A phenylalanine lies among leucine and methionine side chains on one face of the target, a helix-turn-helix transcriptional regulator from an unclassified Butyrivibrio. An 81-residue minibinder starts with its middle helix across this greasy patch and its other two helices near acidic residues on either side. Nothing here was measured: the structures are predictions, and every statement about binding is inferred from them.

Target sequence: MFDILGRITELRNERGWSVYRLAKNAKIPQSSMATWYNKELAPPMEAIEKMCMAFGITLAEFFEEKHTDNAETLLAKHRKLADLSQEELAKRAGISVESICAYEQGKRDISRAQYRIVKRLASVLECNADDIVENS

Starting binder: MSSLKGLSKKEKKFLRKQVRELRRLLKKHEKDILKYSDKAFLDMIYNSVQYGKQHSKKAARVMVRIGLAMYRIRKKKKKKQ

Here is the predicted structure of the unmutated complex.
């Protein structure tokens, strides 16, 4: 999944900013920044917006594809949104863990899977079948 | 509406605040957000869900459903543009 703190670190390093300097420039309490880093917590989107303003970039530039894990499939992203392990998804969908792993790694093309399998996965993930197929 | 069933008063208040903030962001940055890949948009939603999960697992589950609804609305807008 996208590494929010890693992206923030990359952007501040490009500018030579410490965590303290970033917090000051973005008008974010130093204690909040410290907590997110120390506990590896997700910041609220309001804070990310403020940091983007301080960096002089847009939200799209922050989340842009070249700075996301584009090797991660839509299936993997929806599974993580559902807070399920690969094993739990496999169990609930009636599919082998090896198949889930292969679909998520792109080693097996989910767009060529039987529609019945894709529907079972989507049902477990509480999404639509077309949400986990890569053929936009 | 029915998706708020089983949430405390405090959890409902938190959730309504998070949804309002997401809608504000989506409206304010609409043109920028439409440039996102589907995967980048889902990463933004995931961050919001993780933030919600830090307060309440029940609220986070509702946020997933709301976030996916926003994702589908965005997909329709991308096709029309």

Mutations are always in the binder. Each mutant is compared with the parent sequence, meaning the best design up to that point.

What does Y36M do? The binder's Tyr36, in a loop, rests against the target's Leu59, Ala60 and Phe63 and hydrogen-bonds to the backbone of the first two. The mutation is expected to enhance affinity, and it enters the parent sequence. Met36 keeps only the nonpolar contacts with Leu59 and Ala60, while the binder's Ile45 and Val49 now reach the target's Leu81. A flexible side chain may let the middle helix settle better.

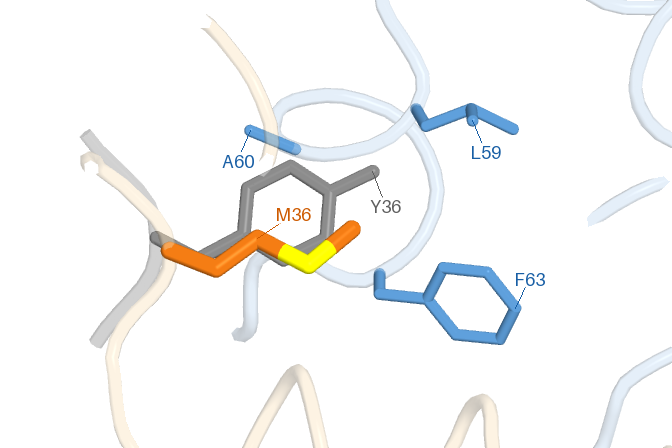
Y36M beside the target's Leu59, Ala60 and Phe63, with the old side chain gray, the new one orange and target residues blue. Here and below, any dashes link polar atoms that lie close in one sampled model; the discussion ignores those that don't recur across predictions.

How does H29E+A40G+M44R fare? His29 hydrogen-bonds to the target's Glu49 and touches its Leu59, Ala40 meets its Phe63, and Met44 lies against its Met45 and Phe63. This mutant is expected to reduce affinity sharply, and it cannot be placed reliably on the target. Facing acid with acid, removing a methyl group and putting charge into a greasy patch could each contribute.

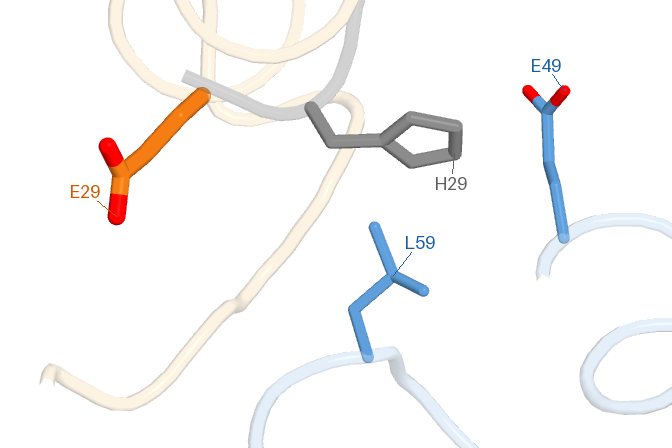
H29E near the target's Glu49 and Leu59, overlaid on the parent's pose.

What about L42I+Y51K? In the middle helix, Leu42 contacts the target's Lys77 and His78, and Tyr51 leans on its Pro44. A large reduction in affinity is expected. Ile42 retains only Lys77, Lys51 merely grazes the proline's loop, and the binder's Gln54 loses its hold on that loop. Poorer packing at both places is a plausible cause.

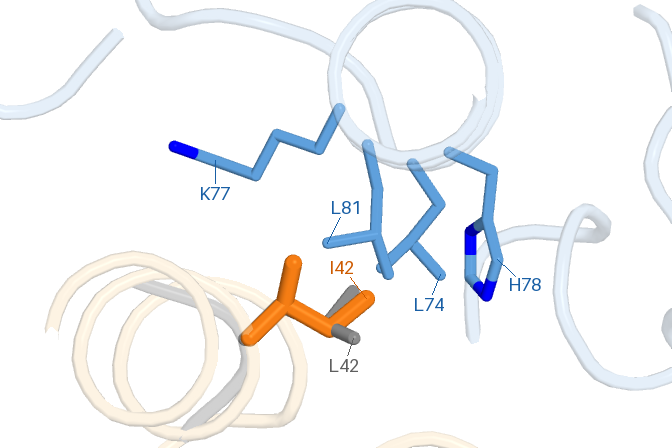
L42I with the target's Leu74, Lys77, His78 and Leu81.

What follows from M36E+A40S? Met36 covers the target's Leu59 and Ala60, and Ala40 sits against its Phe63. The pair is expected to reduce affinity greatly. No dependable complex emerges, perhaps because both replacements bring polar groups to a nonpolar surface with acidic neighbors.

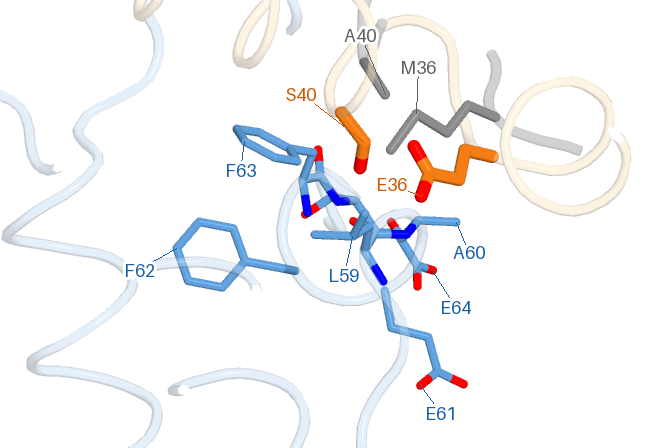
M36E+A40S overlaid on the parent's pose, beside target residues Leu59 through Glu64.

How about L42M+L68M? Leu42 touches the target's Lys77 and His78, while Leu68, in the third helix, touches its Leu81. Expected affinity is essentially unchanged, so the parent sequence stays. Both methionines preserve those contacts, with Met42 adding Leu81 and Met68 adding His78. They seem to fill this space about as well as leucines do.

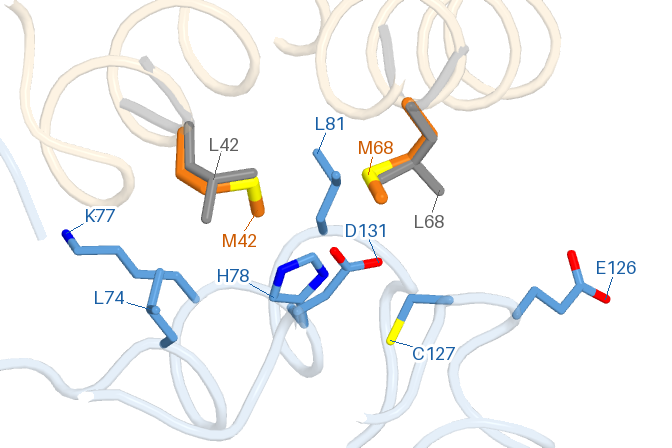
L42M+L68M near the target's Lys77, His78 and Leu81.

What comes of K53I? In the parent sequence, Lys53 only brushes the target's Asp83. The mutation is expected to leave affinity about the same and is not kept. Ile53 makes no lasting contact with the target, suggesting that this charge pairing contributes little.

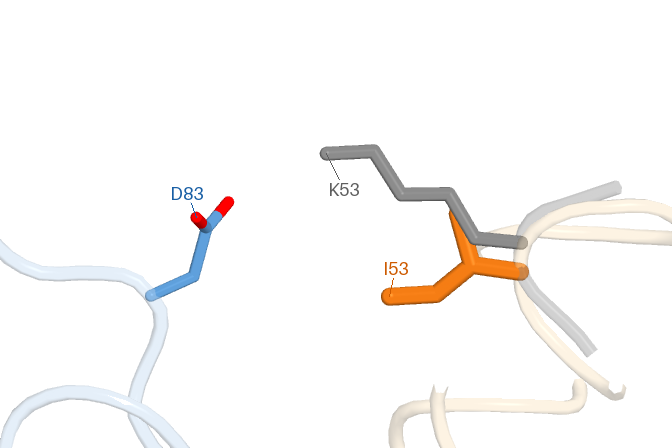
K53I near the target's Asp83.

What happens with L42Y+Y51P? Leu42 lies against the target's Lys77 and His78, and Tyr51 against its Pro44. Together the mutations are expected to reduce affinity. Tyr42 adds contact with Leu74 and a hydrogen bond to the Lys77 backbone, but Pro51 is out of touch with the target and the binder shifts. Proline lacks the backbone hydrogen a helix needs, which may compound the loss of the aromatic ring.

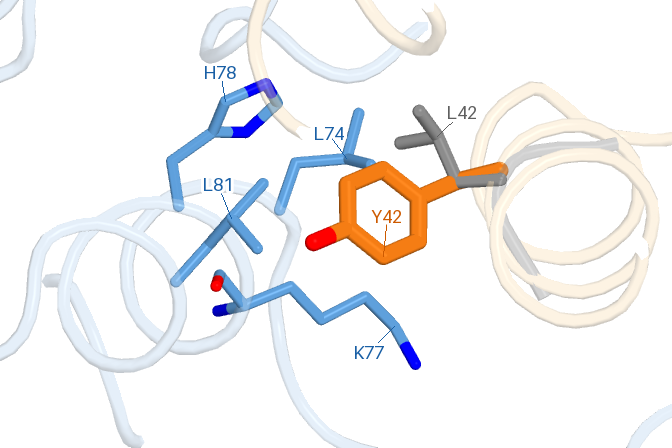
L42Y among the target's Leu74, Lys77, His78 and Leu81.

Where does Y46W lead? Tyr46 nestles among the target's Met1, Lys80 and Leu81. No appreciable change in affinity is expected, and the parent sequence stands. Trp46 meets the same partners, while the binder's Ile45, Val49 and Leu68 lose Leu81. The larger ring apparently fits without offering a net benefit.

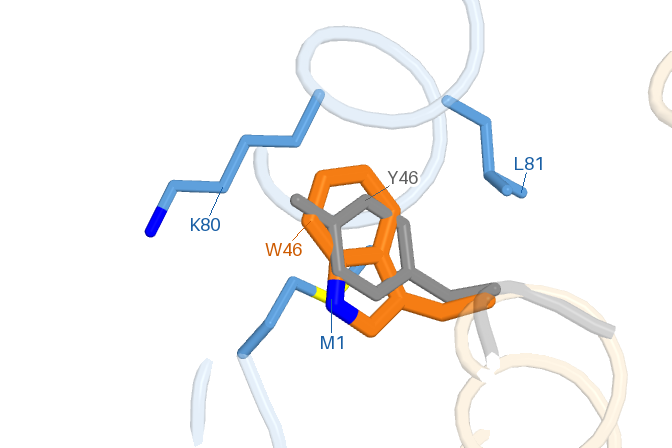
Y46W with the target's Met1, Lys80 and Leu81.

How does L25Q+D38W+K39R turn out? Leu25 contacts the target's Met45 and Leu59, and Asp38 skims its Leu74. Lys39 runs along target residues Thr73, Leu74 and Lys77, hydrogen-bonds to the Glu72 backbone and forms a salt bridge with Glu134. This combination is expected to reduce affinity severely. Its placement is too uncertain to read contacts from, though lost nonpolar packing or crowding by the larger side chains could be responsible.

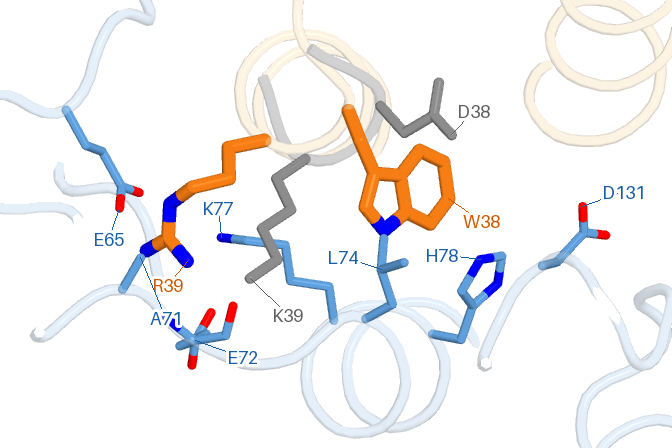
D38W+K39R overlaid on the parent's pose, near the target's Glu72, Leu74 and Lys77.

What is the effect of L26F+K76E? Neither Leu26, in the first helix, nor Lys76, in the third, has a persistent target contact. The mutant is expected to enhance affinity and becomes the parent sequence. The new residues also stay clear of the target, although the binder's Leu25 gains contact with the target's Glu49. The contacts offer little explanation; an effect on the binder's own fold is possible.

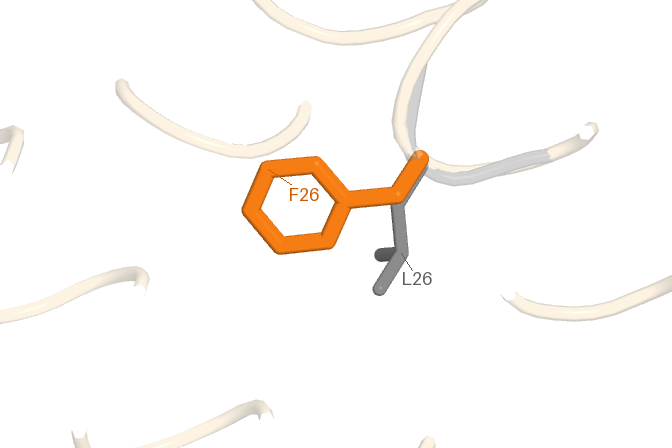
L26F, with no target residue close enough to draw.

And H55K+I66V? His55 in the middle helix and Ile66 in the third both lie outside the interface. Affinity is expected to hold steady, and neither mutation is retained. The replacements remain outside it too, and a new contact between the binder's Leu22 and the target's Met45 brings no evident benefit.

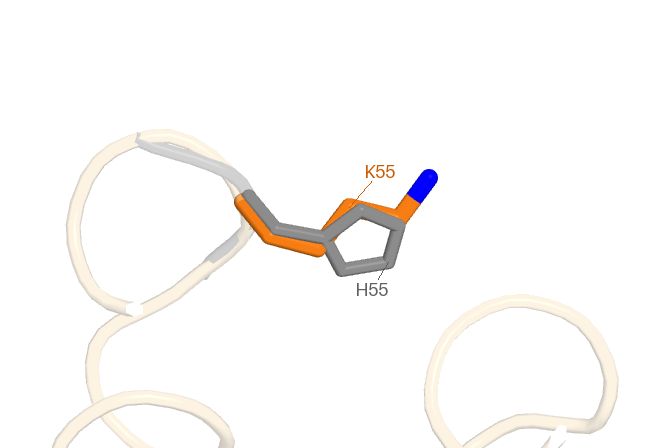
H55K, with no target residue within drawing range.

What does R65L bring? Arg65, in the third helix, has no consistent partner on the target in this parent sequence. The mutation is expected to reduce affinity. Leu65 makes only glancing contact with the target's Glu126. Removing a positive charge near that acid may cost a longer-range attraction.

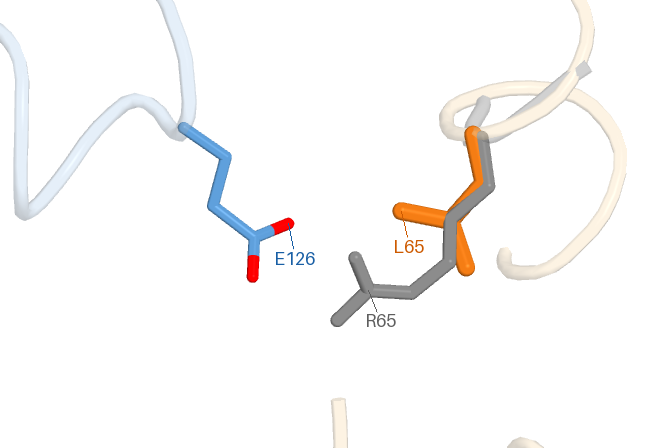
R65L near the target's Glu126.

How does L25F+K39E compare? Leu25 touches the target's Met45, Glu49 and Leu59, while Lys39 bonds to its Glu72 backbone and Glu134. Reduced affinity is the expected result. Phe25 keeps the same partners, but Glu39 loses both polar links and lies against the target's Glu65. The binder's Asp32 also loses its hydrogen bond to the target's Thr58. Charge reversal among acids is the likelier cause, though it is not tested alone.

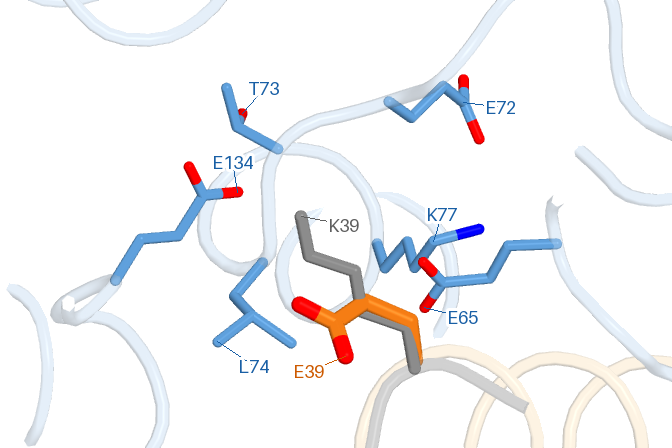
K39E with the target's Glu65, Glu72, Lys77 and Glu134.

What about Y46F+Q54I+V64Y? Tyr46 contacts the target's Met1, Lys80 and Leu81. Gln54 touches its Leu41 and hydrogen-bonds to its Ala42 backbone, and Val64 just reaches its Leu81. The three together are expected to reduce affinity. Phe46 keeps its partners, but Ile54 cannot make the hydrogen bond. Tyr64 gains one to the target's Leu125 backbone, while the binder's Leu68 leaves Leu81. The lost bond or the added bulk may outweigh the gains.

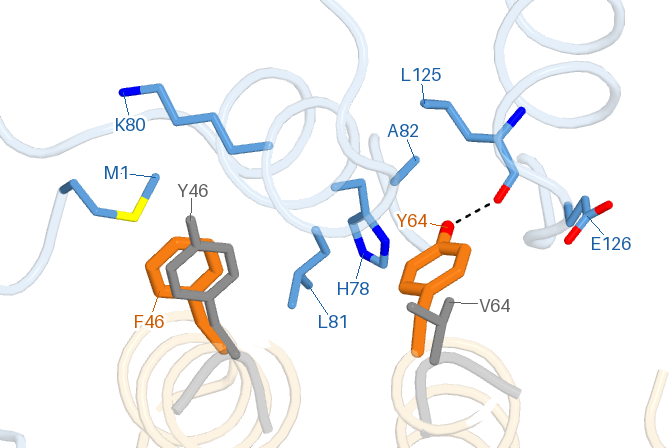
Y46F+V64Y near the target's Met1, Lys80, Leu81 and Leu125.

What results from K39P+Y51V+K75E? Lys39 links to the target's Glu72 backbone and Glu134, Tyr51 covers its Pro43 and Pro44, and Lys75 forms a salt bridge with its Asp131. This mutant is expected to reduce affinity. Pro39 loses the polar links, Val51 reaches only the target's Ala42, and Glu75 sets a negative charge beside Asp131. Any of these could account for the decline.

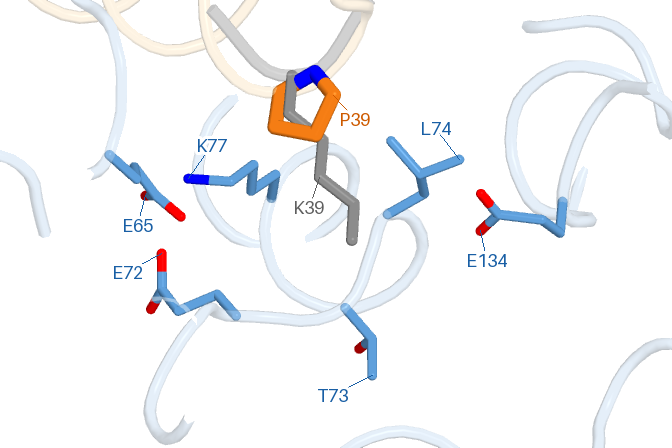
K39P beside the target's Glu72, Leu74, Lys77 and Glu134.

How does Y46L+R72F do? Tyr46 sits against the target's Met1, Lys80 and Leu81, while Arg72 touches its Asn128 and pairs with its Asp131. Expected affinity hardly moves, so the parent sequence is unchanged. Neither replacement keeps a regular target contact. The original interactions may be dispensable, or offset as the binder's Leu22 and Gln50 reach the target's Met45 and Ala42, respectively.

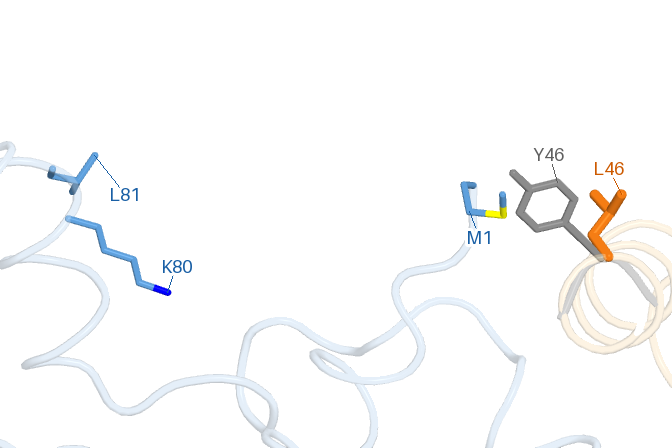
Y46L with the target's Met1, Lys80 and Leu81.

What does V19A do? Val19, in the first helix, lies apart from the target. The mutation is expected to have a neutral effect on affinity and is not carried forward. Ala19 also stays off the interface, and the helix seems to tolerate the smaller side chain.

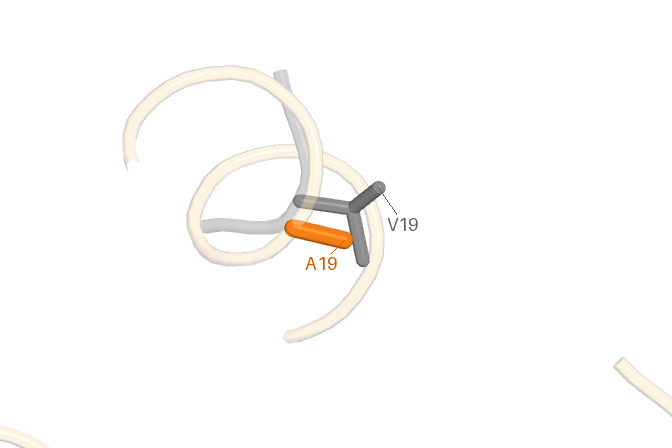
V19A, with no target residue near enough to show.

What happens with L4E+G52L+V62Y? Leu4 in the N-terminal loop, Gly52 in the middle helix and Val62 in the third all lack stable target contacts. The mutations are expected to enhance affinity, and all enter the parent sequence. None engages the target itself; elsewhere, the binder's Val64 gains the target's Leu81 and its Leu25 loses the target's Leu59. Replacing glycine could steady the middle helix, but no single mutation can be credited.

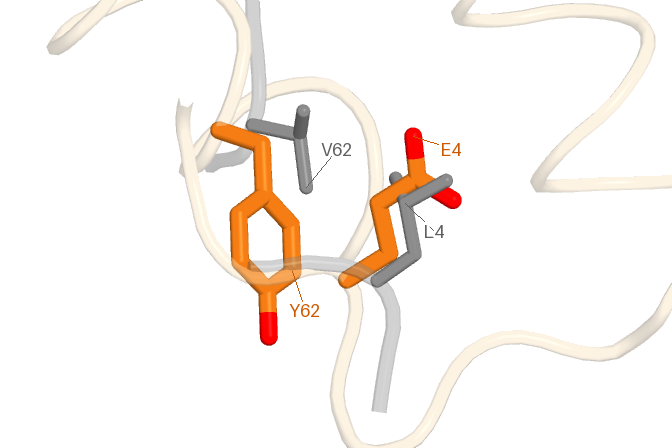
L4E+V62Y, with no target residue close enough to appear.

And what of K53M+Y71F? Lys53 now forms a salt bridge with the target's Asp83, and Tyr71 touches its His78 and Asp131. The pair is expected to reduce affinity. Met53 loses the bridge, Phe71 loses His78, and the binder's Val49 and Leu68 slip off the target's Leu81. Since K53I was neutral, the missing tyrosine hydroxyl may matter more, although that comparison involves an earlier parent sequence.

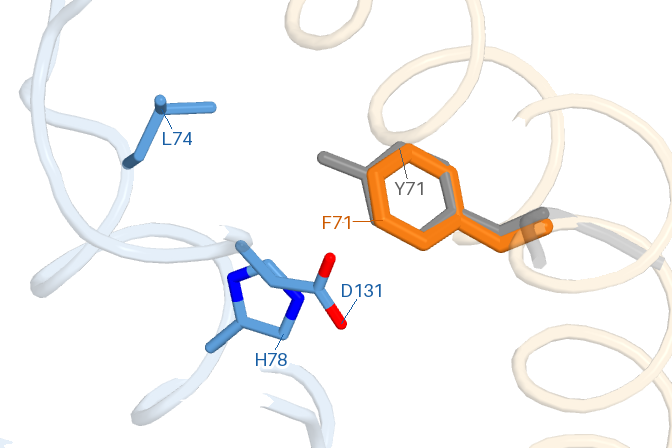
Y71F near the target's Leu74, His78 and Asp131.

The best design overall carries L4E+L26F+Y36M+G52L+V62Y+K76E. It has a confidently predicted interface and is expected to enhance affinity greatly over the starting binder.

Final binder: MSSEKGLSKKEKKFLRKQVRELRRLFKKHEKDILKMSDKAFLDMIYNSVQYLKQHSKKAARYMVRIGLAMYRIRKEKKKKQ

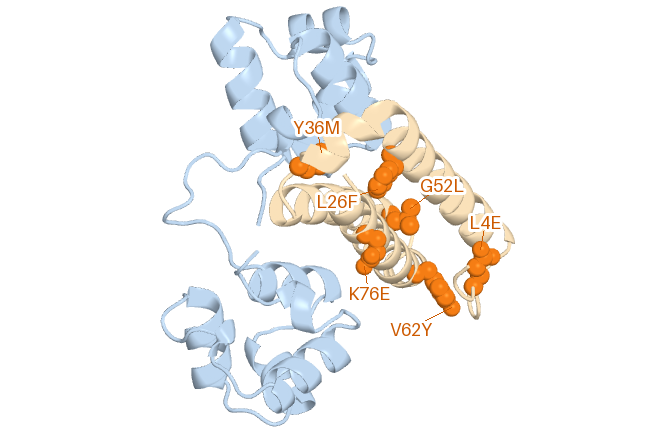
The final complex, with the target pale blue, the binder pale orange and side chains that differ from the start as orange spheres.

What does this target want from a binder? The predictions favor nonpolar side chains over its Met45, Leu59, Ala60 and Phe63, supplied by the binder's Leu25, Met36, Ala40 and Met44, with methionine preferred to tyrosine at 36. Binder residues Ile45, Val49, Val64 and Leu68 gather around the target's Leu81, and leucine or methionine suits position 42. Tyr51 against the target's prolines and Lys39 reaching its Glu134 look worth keeping, although each was changed only alongside other mutations.

Around this core, the favored design offers Arg24, Lys28 and His29 to the target's Glu49, Arg65 to its Glu126, and Tyr71 and Lys75 to its Asp131. The binder's Asp32, Asn47 and Gln54 hydrogen-bond to the target's backbone. Binder positions 46, 53 and 72 appear more forgiving, and changes away from the interface can also improve predicted affinity. The predictions argue against polar or charged groups in the greasy patch, acids facing the target's acids, and proline in the middle helix.